The target is a glutathione S-transferase from Rhodospirillales, a member of an enzyme family known for attaching glutathione to reactive compounds. The site under study spans several of its helices and loops, mixing charged side chains with aromatic and aliphatic ones.

Target sequence: MAQHQKPVLVIGDKNYSSWSMRPWIAMTAGGIDFEETHVKLRTEETKATILRHSPSGTVPALKLGDVVVPESLAICEWAAENSKTGPLLPVDSVARAACRAASAEMHSGFATLRKECPMDILARETCHPISDACRSDIARIEALWENCRHHFGAGGPYLFGHFTIADAMFAPVVSRFITYGVHLLPESADYVAAASHHPAYQAWVAGAKLQVETGI

Starting design, a 91-residue minibinder: MKLRLSFRNLLRGYRAIRRHGLDPNKLKEKLGLSDENFKKVLDFIKEFDKQGYKSADYFKEQIKKFKEKNKDNPELKKIEVDDDDDDDEYR

In silico complex, binder last:
Amino acid sequence: MAQHQKPVLVIGDKNYSSWSMRPWIAMTAGGIDFEETHVKLRTEETKATILRHSPSGTVPALKLGDVVVPESLAICEWAAENSKTGPLLPVDSVARAACRAASAEMHSGFATLRKECPMDILARETCHPISDACRSDIARIEALWENCRHHFGAGGPYLFGHFTIADAMFAPVVSRFITYGVHLLPESADYVAAASHHPAYQAWVAGAKLQVETGI
Amino acid sequence: MKLRLSFRNLLRGYRAIRRHGLDPNKLKEKLGLSDENFKKVLDFIKEFDKQGYKSADYFKEQIKKFKEKNKDNPELKKIEVDDDDDDDEYR
């Protein structure tokens, strides 16, 4: 006789919060029944509010009863272990290693892209100038995406064919490319189109619209 | 609930006014600025936003110049200089 509590995902503003988007997308794509707690970012109370939910003082944070799991990639791995809609990692061990490597590279890298093309998922900014360093980040992302899809992408439109946590980890990059009208190779543009039309991605965007319309 | 008075919040707030129809008076209240100082800040941010992205050093330099021009203004000298990628502050 076990009392089952829903997981609670503590997240920042959907229009701006790239790190929160990642596990939210993974958990949603996995069909996991969870509750959201929204923390309004960049207020005088924000840090205190986050600390009440998350001892690390960070978002996203996953609450599993009394246990709090920080770190977007760790939460994505938990979502893969608890998915109700099918695997969120490749079954093949080589593909799965590549999926984790791509996810880890996105977790730790691409700082220039993130600085020059900040998250604003509802915005569209044509003719947005970017530096050569940002172009280098974009080129690395395109090469990484092509390598994944070339070796493991058969059977579907995502990085490893079916939707995986790697696609959740790159969802913020997809939004940045759309917001700022980044010129991409045709294969990358195809991926951006596919990823941005995934129901979980669309649900995040709809949530962002609702937050802005209600003044949160 | 008050927004931190930082350059990032000013830029995001201005963009929310322009892109999403945010009421400017609501932003002013959330930032805790007087009418006069809010106008000065919006004029500065509007001019900055028209230029598009520059380097982090350039944007920090422009904020420092703005604060120096307003050094006798208690509200405006408090504006925090933050990096473009403030997402990492809460991650």

All structures and binding outcomes here are computer predictions, not laboratory measurements. Each round alters the incumbent, the best design so far. Changed residues are always the binder's, and the residues they touch are the target's.

## Round 1: both ends of the chain

The changes are R4→N, D86→S, E89→I and Y90→F. R4 and D86 grip the target's R42, E89 grazes it, and Y90 lies against L41, R42, T46 and I50.

The variant is predicted to engage the target less strongly than the incumbent, and has no reliable pose. Losing D86's charge or Y90's hydroxyl could weaken the hold on R42.

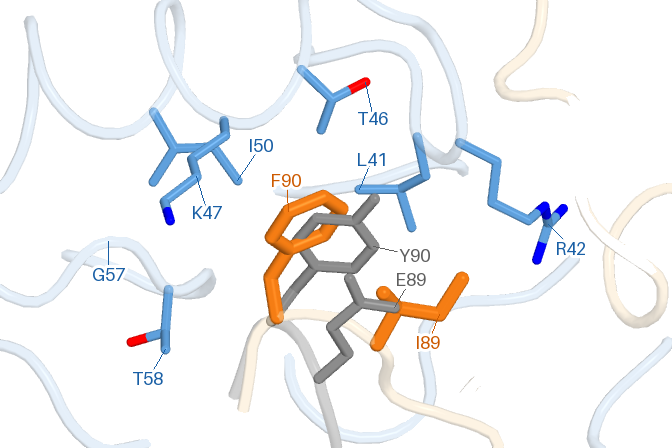
Y90→F and E89→I near the target's L41, R42, K47 and I50, with old side chains gray, new ones orange and target residues blue. In every panel, a dashed line is a polar contact in that particular model; some don't hold up in repeat predictions, and the text doesn't count them.

## Round 2: a tryptophan in the first helix

Next come K2→H, N9→W, G52→M and Y53→S. K2 pairs backbones with E44, N9 hydrogen-bonds to R42's backbone, G52 grazes P129, and Y53 rests against E116.

The model estimates sharply diminished binding and cannot place the binder confidently. Tryptophan may be too bulky beside R42, though any of the changes could contribute.

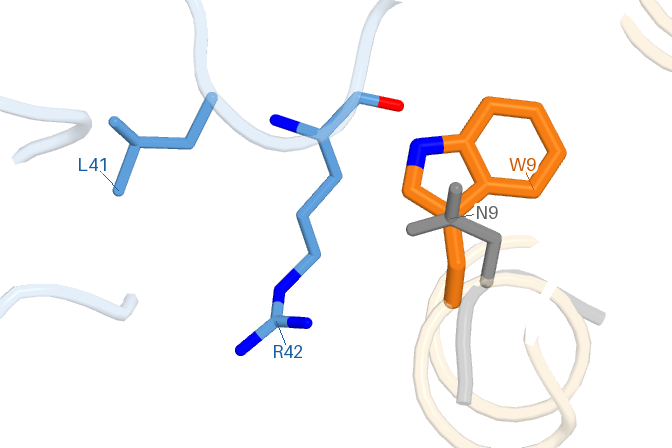
N9→W, overlaid on the incumbent's pose, beside the target's L41 and R42.

## Round 3: the last two residues

This round tries R4→K, Y53→N, Y90→H and R91→N. R4, Y53 and Y90 sit as before, while R91 leans on the target's W19.

Predicted binding deteriorates badly, again without a dependable pose. Shorter, polar side chains at the tail probably cover less of the target's nonpolar surface.

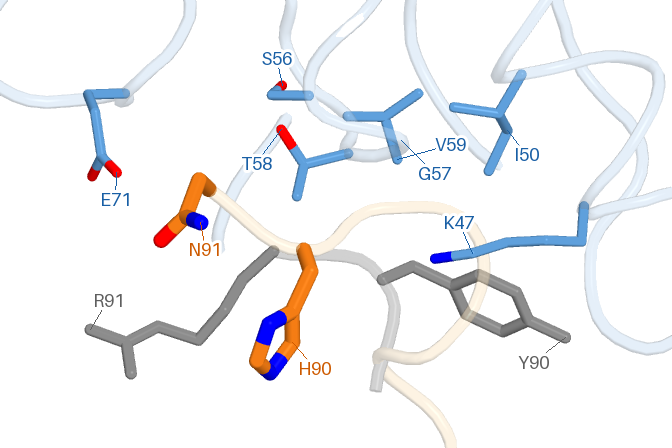
Y90→H and R91→N, overlaid on the incumbent's pose, near the target's K47, I50, V59 and E71.

## Round 4: the edges of the interface

The changes are M1→G, H20→N, Y53→F and K69→R. M1 touches K40 and T43, H20 touches L122, Y53 meets E116, and K69 has no steady partner.

The modelled complex appears about as stable as the incumbent, which stays. N20 loses contact and F53 meets E125 instead, while the binder's L22 finds I216. Small gains and losses may cancel.

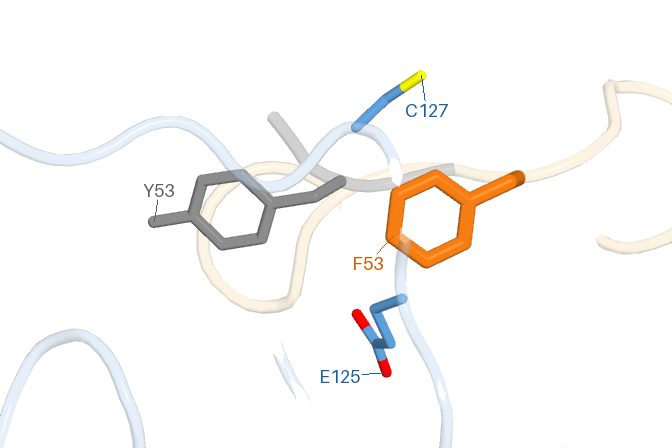
Y53→F near the target's E125 and C127, with the old binder overlaid on the new pose.

## Round 5: three arginines

Now come R4→Y, R18→M and R19→L. R4 pairs backbones with R42, R18 forms a salt bridge with E125, and R19 bridges to D120 and E125.

This variant is expected to bind about as strongly as the incumbent and is not kept. Y4 preserves the backbone bond, while M18 and L19 lose contact. The pose shifts and the binder's R15 takes over the bridges, suggesting that this acidic patch can accept positive charge from different positions.

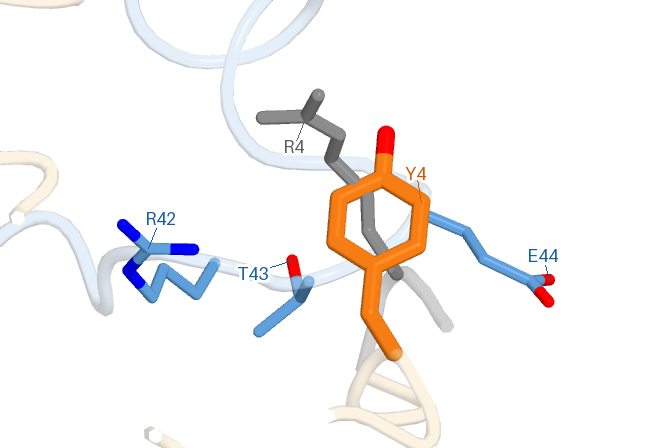
R4→Y alongside the target's R42, T43 and E44.

## Round 6: helix and tail

The changes are R19→H, S55→H, D86→E and E89→R. R19 bridges to D120 and E125, D86 bridges to R42, E89 grazes R42 and K47, and S55 has no steady contact.

The model estimates a large boost in binding, and all four changes carry forward. H19 hydrogen-bonds to E125 and lies against A123, while the binder's R15 bridges to D120. E86 bonds to R42's backbone, though the salt bridge goes. H55 and R89 find no steady partner. A compact histidine may leave room for R15, but no change is tested alone.

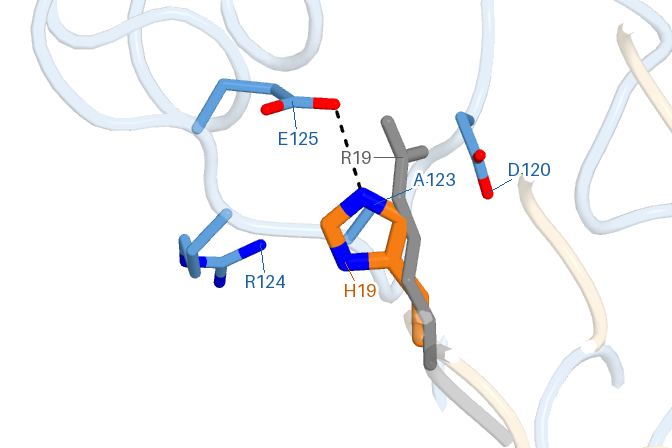
R19→H beside the target's D120, A123, R124 and E125.

## Round 7: the N-terminus and position 12

Next are M1→G, K2→P, R12→H and D43→E. M1 touches T43, and K2 pairs backbones with E44. R12 contacts Y16 and M119 but sits near the like-charged R42. D43 has no steady contact.

Predicted binding improves, making this the incumbent. H12 stays against Y16 and hydrogen-bonds to R42, plausibly replacing repulsion with attraction. P2 keeps the backbone bond and may stiffen the loop.

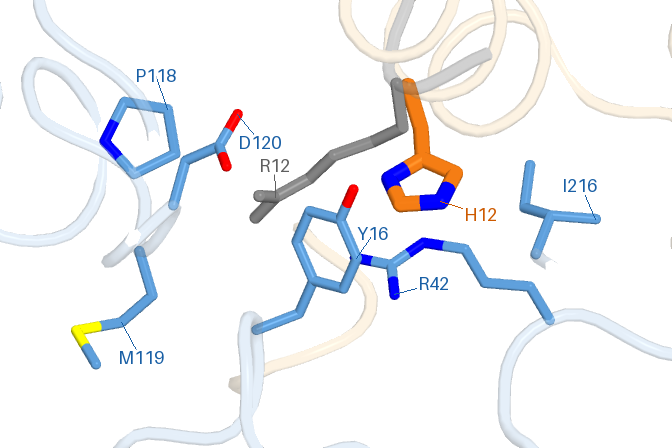
R12→H near the target's Y16, R42 and M119.

## Round 8: three positive charges

The changes are R15→E, K30→E and K54→N. R15 now bridges to D120 and E125 and hydrogen-bonds to Y180. K54 lies along P129 to S131, and K30 has no steady partner.

The modelled complex appears far less stable. E30 reaches I216 and N54 retains only P129. The likeliest cause is E15, which gives up the bridges and puts negative charge beside E125.

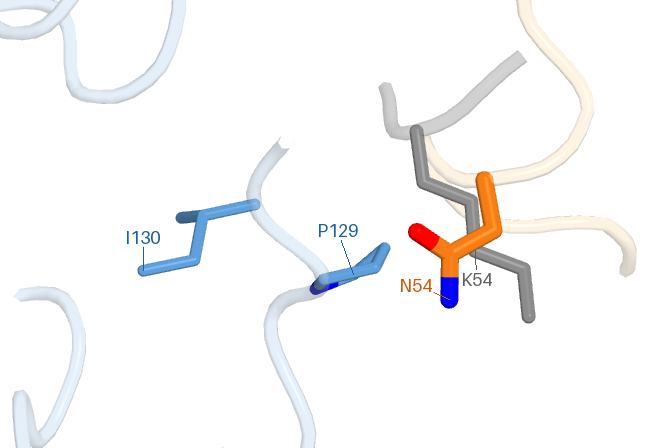
K54→N by the target's P129 and I130, with the old binder overlaid on the new pose.

## Round 9: away from the interface

This round tries L10→I, L31→T and K64→E, all in helices and none in steady contact with the target.

The variant is predicted to engage more strongly and becomes the incumbent. The new residues also make no steady contact. Elsewhere, the binder's R4 gains T43 and its N9 loses a bond to R42. These contacts do not explain the gain, which may come from the binder's own fold.

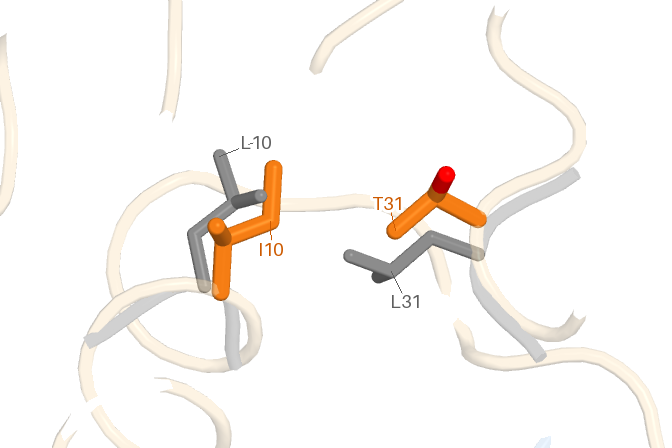
L10→I and L31→T, with no target residue close enough to draw.

## Round 10: around the target's R42

The changes are P2→L, L3→N, E86→D and Y90→R. P2 pairs with E44, and L3 and E86 flank R42. Y90 nestles against T46, K47 and I50, pairing backbones with V59.

The model estimates much weaker binding and finds no convincing pose. Arginine seems a poor substitute for a ring beside K47 and I50, though the other changes may also loosen the grip.

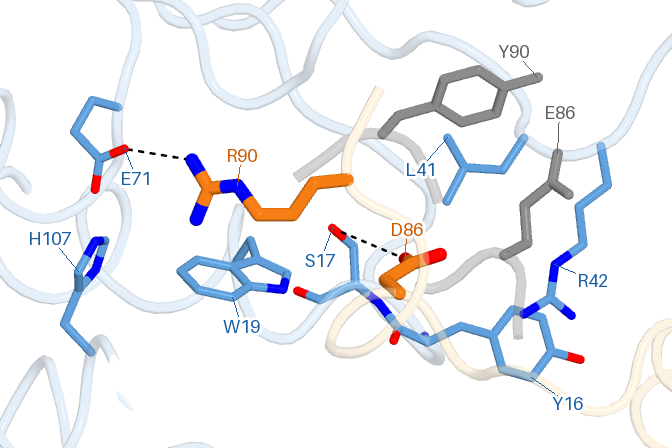
Y90→R and E86→D, with the target's W19, L41, R42 and E71.

## Round 11: two prolines

Now come G52→P, K54→E, D87→P and Y90→L. G52 and K54 only brush the target. D87 hydrogen-bonds to S18 and bridges to R176, while Y90 sits against T46, K47 and I50.

Predicted binding falls steeply. The pose shifts, and although P52 meets P129, P87 and L90 are left grazing the surface. The binder's D85 and E86 also release R42. Proline lacks aspartate's charge and may distort the tail's helix, dislodging its neighbours.

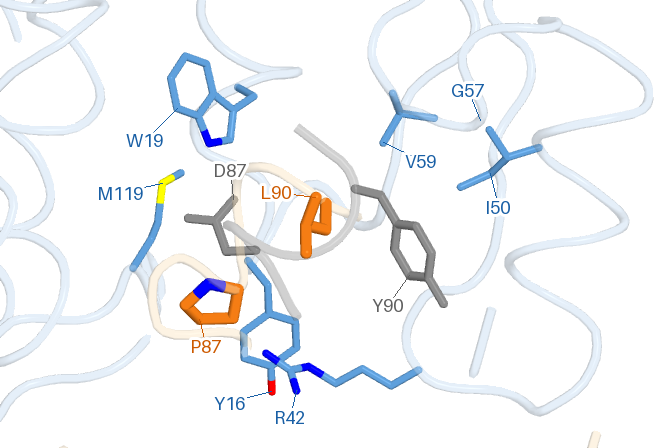
Y90→L and D87→P near the target's W19, R42, I50 and V59.

## Round 12: phenylalanines and glutamines

The changes are L3→Q, L22→F, Y53→F and R91→Q. L3 touches R42, Y53 touches E116, and L22 has no steady partner. R91 rests on W19, near the like-charged R114.

The modelled complex appears much less stable, and its pose is uncertain. Y53→F was tolerated in round 4, so suspicion falls more on the others. Arginine can stack against tryptophan, a benefit that may outweigh the nearby repulsion.

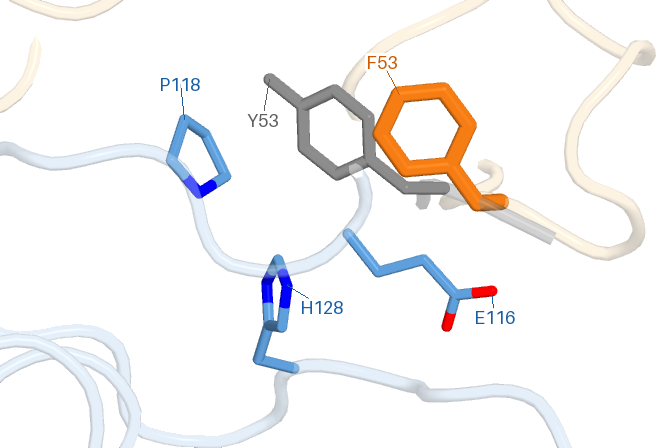
Y53→F, overlaid on the incumbent's pose, near the target's E116, P118 and H128.

## Round 13: two histidines and the tail

Next are H12→E, H20→N, E86→D and R91→Q. H12 and E86 bond to R42, and R91 covers W19. H20 now hydrogen-bonds to N15 and D120 and touches L122, A123 and V212.

The variant is expected to bind far less strongly, with no trustworthy pose. H20→N was tolerated in round 4, but that histidine has since gained partners, so replacing it may now cost more.

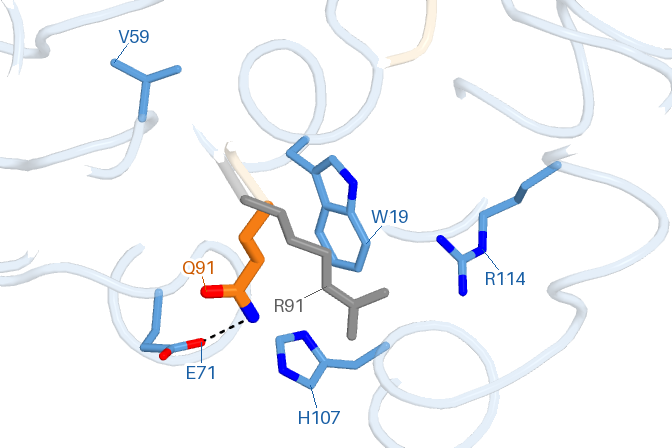
R91→Q near the target's W19, H107 and R114.

## Round 14: facing the acidic loop

The changes are R15→L, R18→N and H19→Y. All three old residues engage E125, with R15 also holding D120 and Y180.

The model estimates diminished binding. Y19 keeps A123 and the bond to E125, but L15 and N18 lose contact. Unlike in round 5, no other arginine takes over, which probably explains the drop.

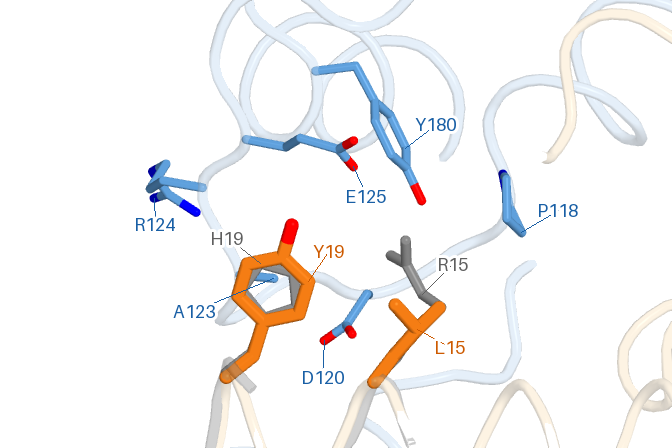
H19→Y and R15→L near the target's D120, A123, E125 and Y180.

## Round 15: neutral side chains

This round tries R15→N, D85→N and E86→Y. R15 bridges to D120 and E125, D85 bridges to R42, and E86 lies against L41 and R42.

Predicted binding deteriorates sharply. Y86 keeps the old contacts, but N15 merely grazes the acids and N85 bonds to R114's backbone instead. Losing salt bridges on both sides of the site is the likely cost.

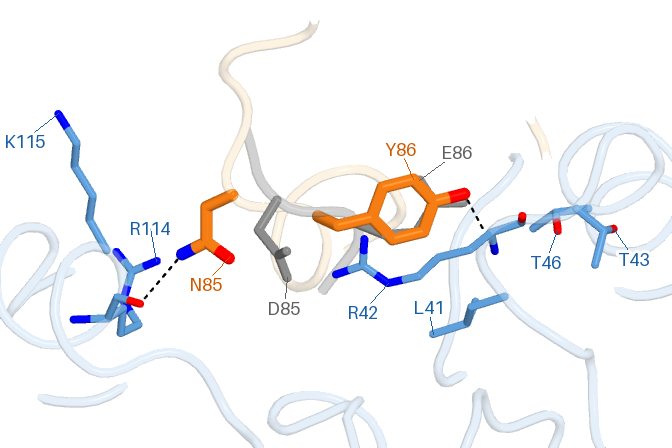
E86→Y and D85→N near the target's L41, R42 and R114.

## Round 16: starting residues revisited

The changes P2→K, H12→R, H19→R and E86→D restore original residues. P2 pairs with E44, H12 and E86 bond to R42, and H19 bonds to E125.

The modelled complex appears far less stable. K2 and D86 keep their positions' contacts, but R12 loses the bond to R42. R19 claims D120, while the binder's R15 loses both D120 and Y180. This supports the idea that the two arginines compete.

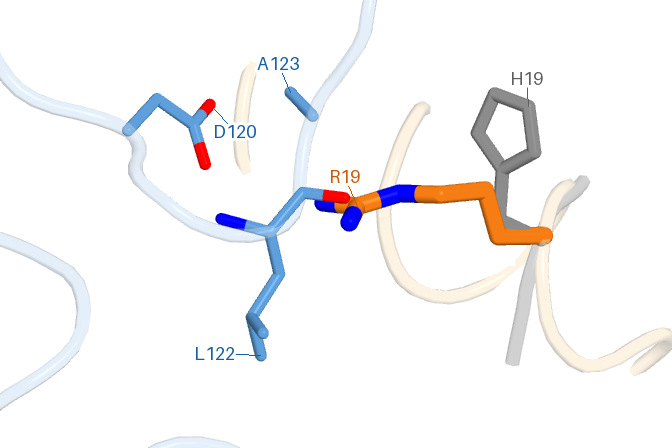
H19→R beside the target's D120, L122 and A123, with the old binder overlaid on the new pose.

## What the target wants

The best design is round 9's, carrying the changes from rounds 6, 7 and 9. It has a confidently modelled interface and is predicted to bind far better than the start.

Final design: GPLRLSFRNILHGYRAIRHHGLDPNKLKEKTGLSDENFKKVLEFIKEFDKQGYKHADYFKEQIEKFKEKNKDNPELKKIEVDDDDEDDRYR

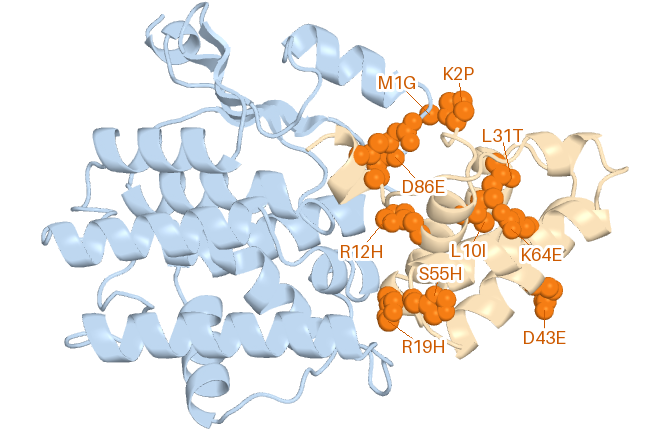
The whole final complex, with the target pale blue, the binder pale orange and the changed side chains as orange spheres.

Because changes came in groups, individual preferences are inferences. In the binder's first helix, the predictions favor arginine at 15, facing the target's D120, E125 and Y180, with histidines at 12, 19 and 20 for compact packing and hydrogen bonds. At binder positions 2 and 4, the backbone pairs with the target's E44 and R42.

In the binder's tail, they favor acids at 85, 87 and 88 opposite the target's R42, R176 and R114, although 88 was never varied. They also favor glutamate at 86, tyrosine at 90 against the target's T46, K47 and I50, and arginine at 91 over its W19.

The predictions argue against removing or reversing the charge at binder position 15, crowding it with arginines at 12 and 19, putting proline at 87, or replacing the last two residues.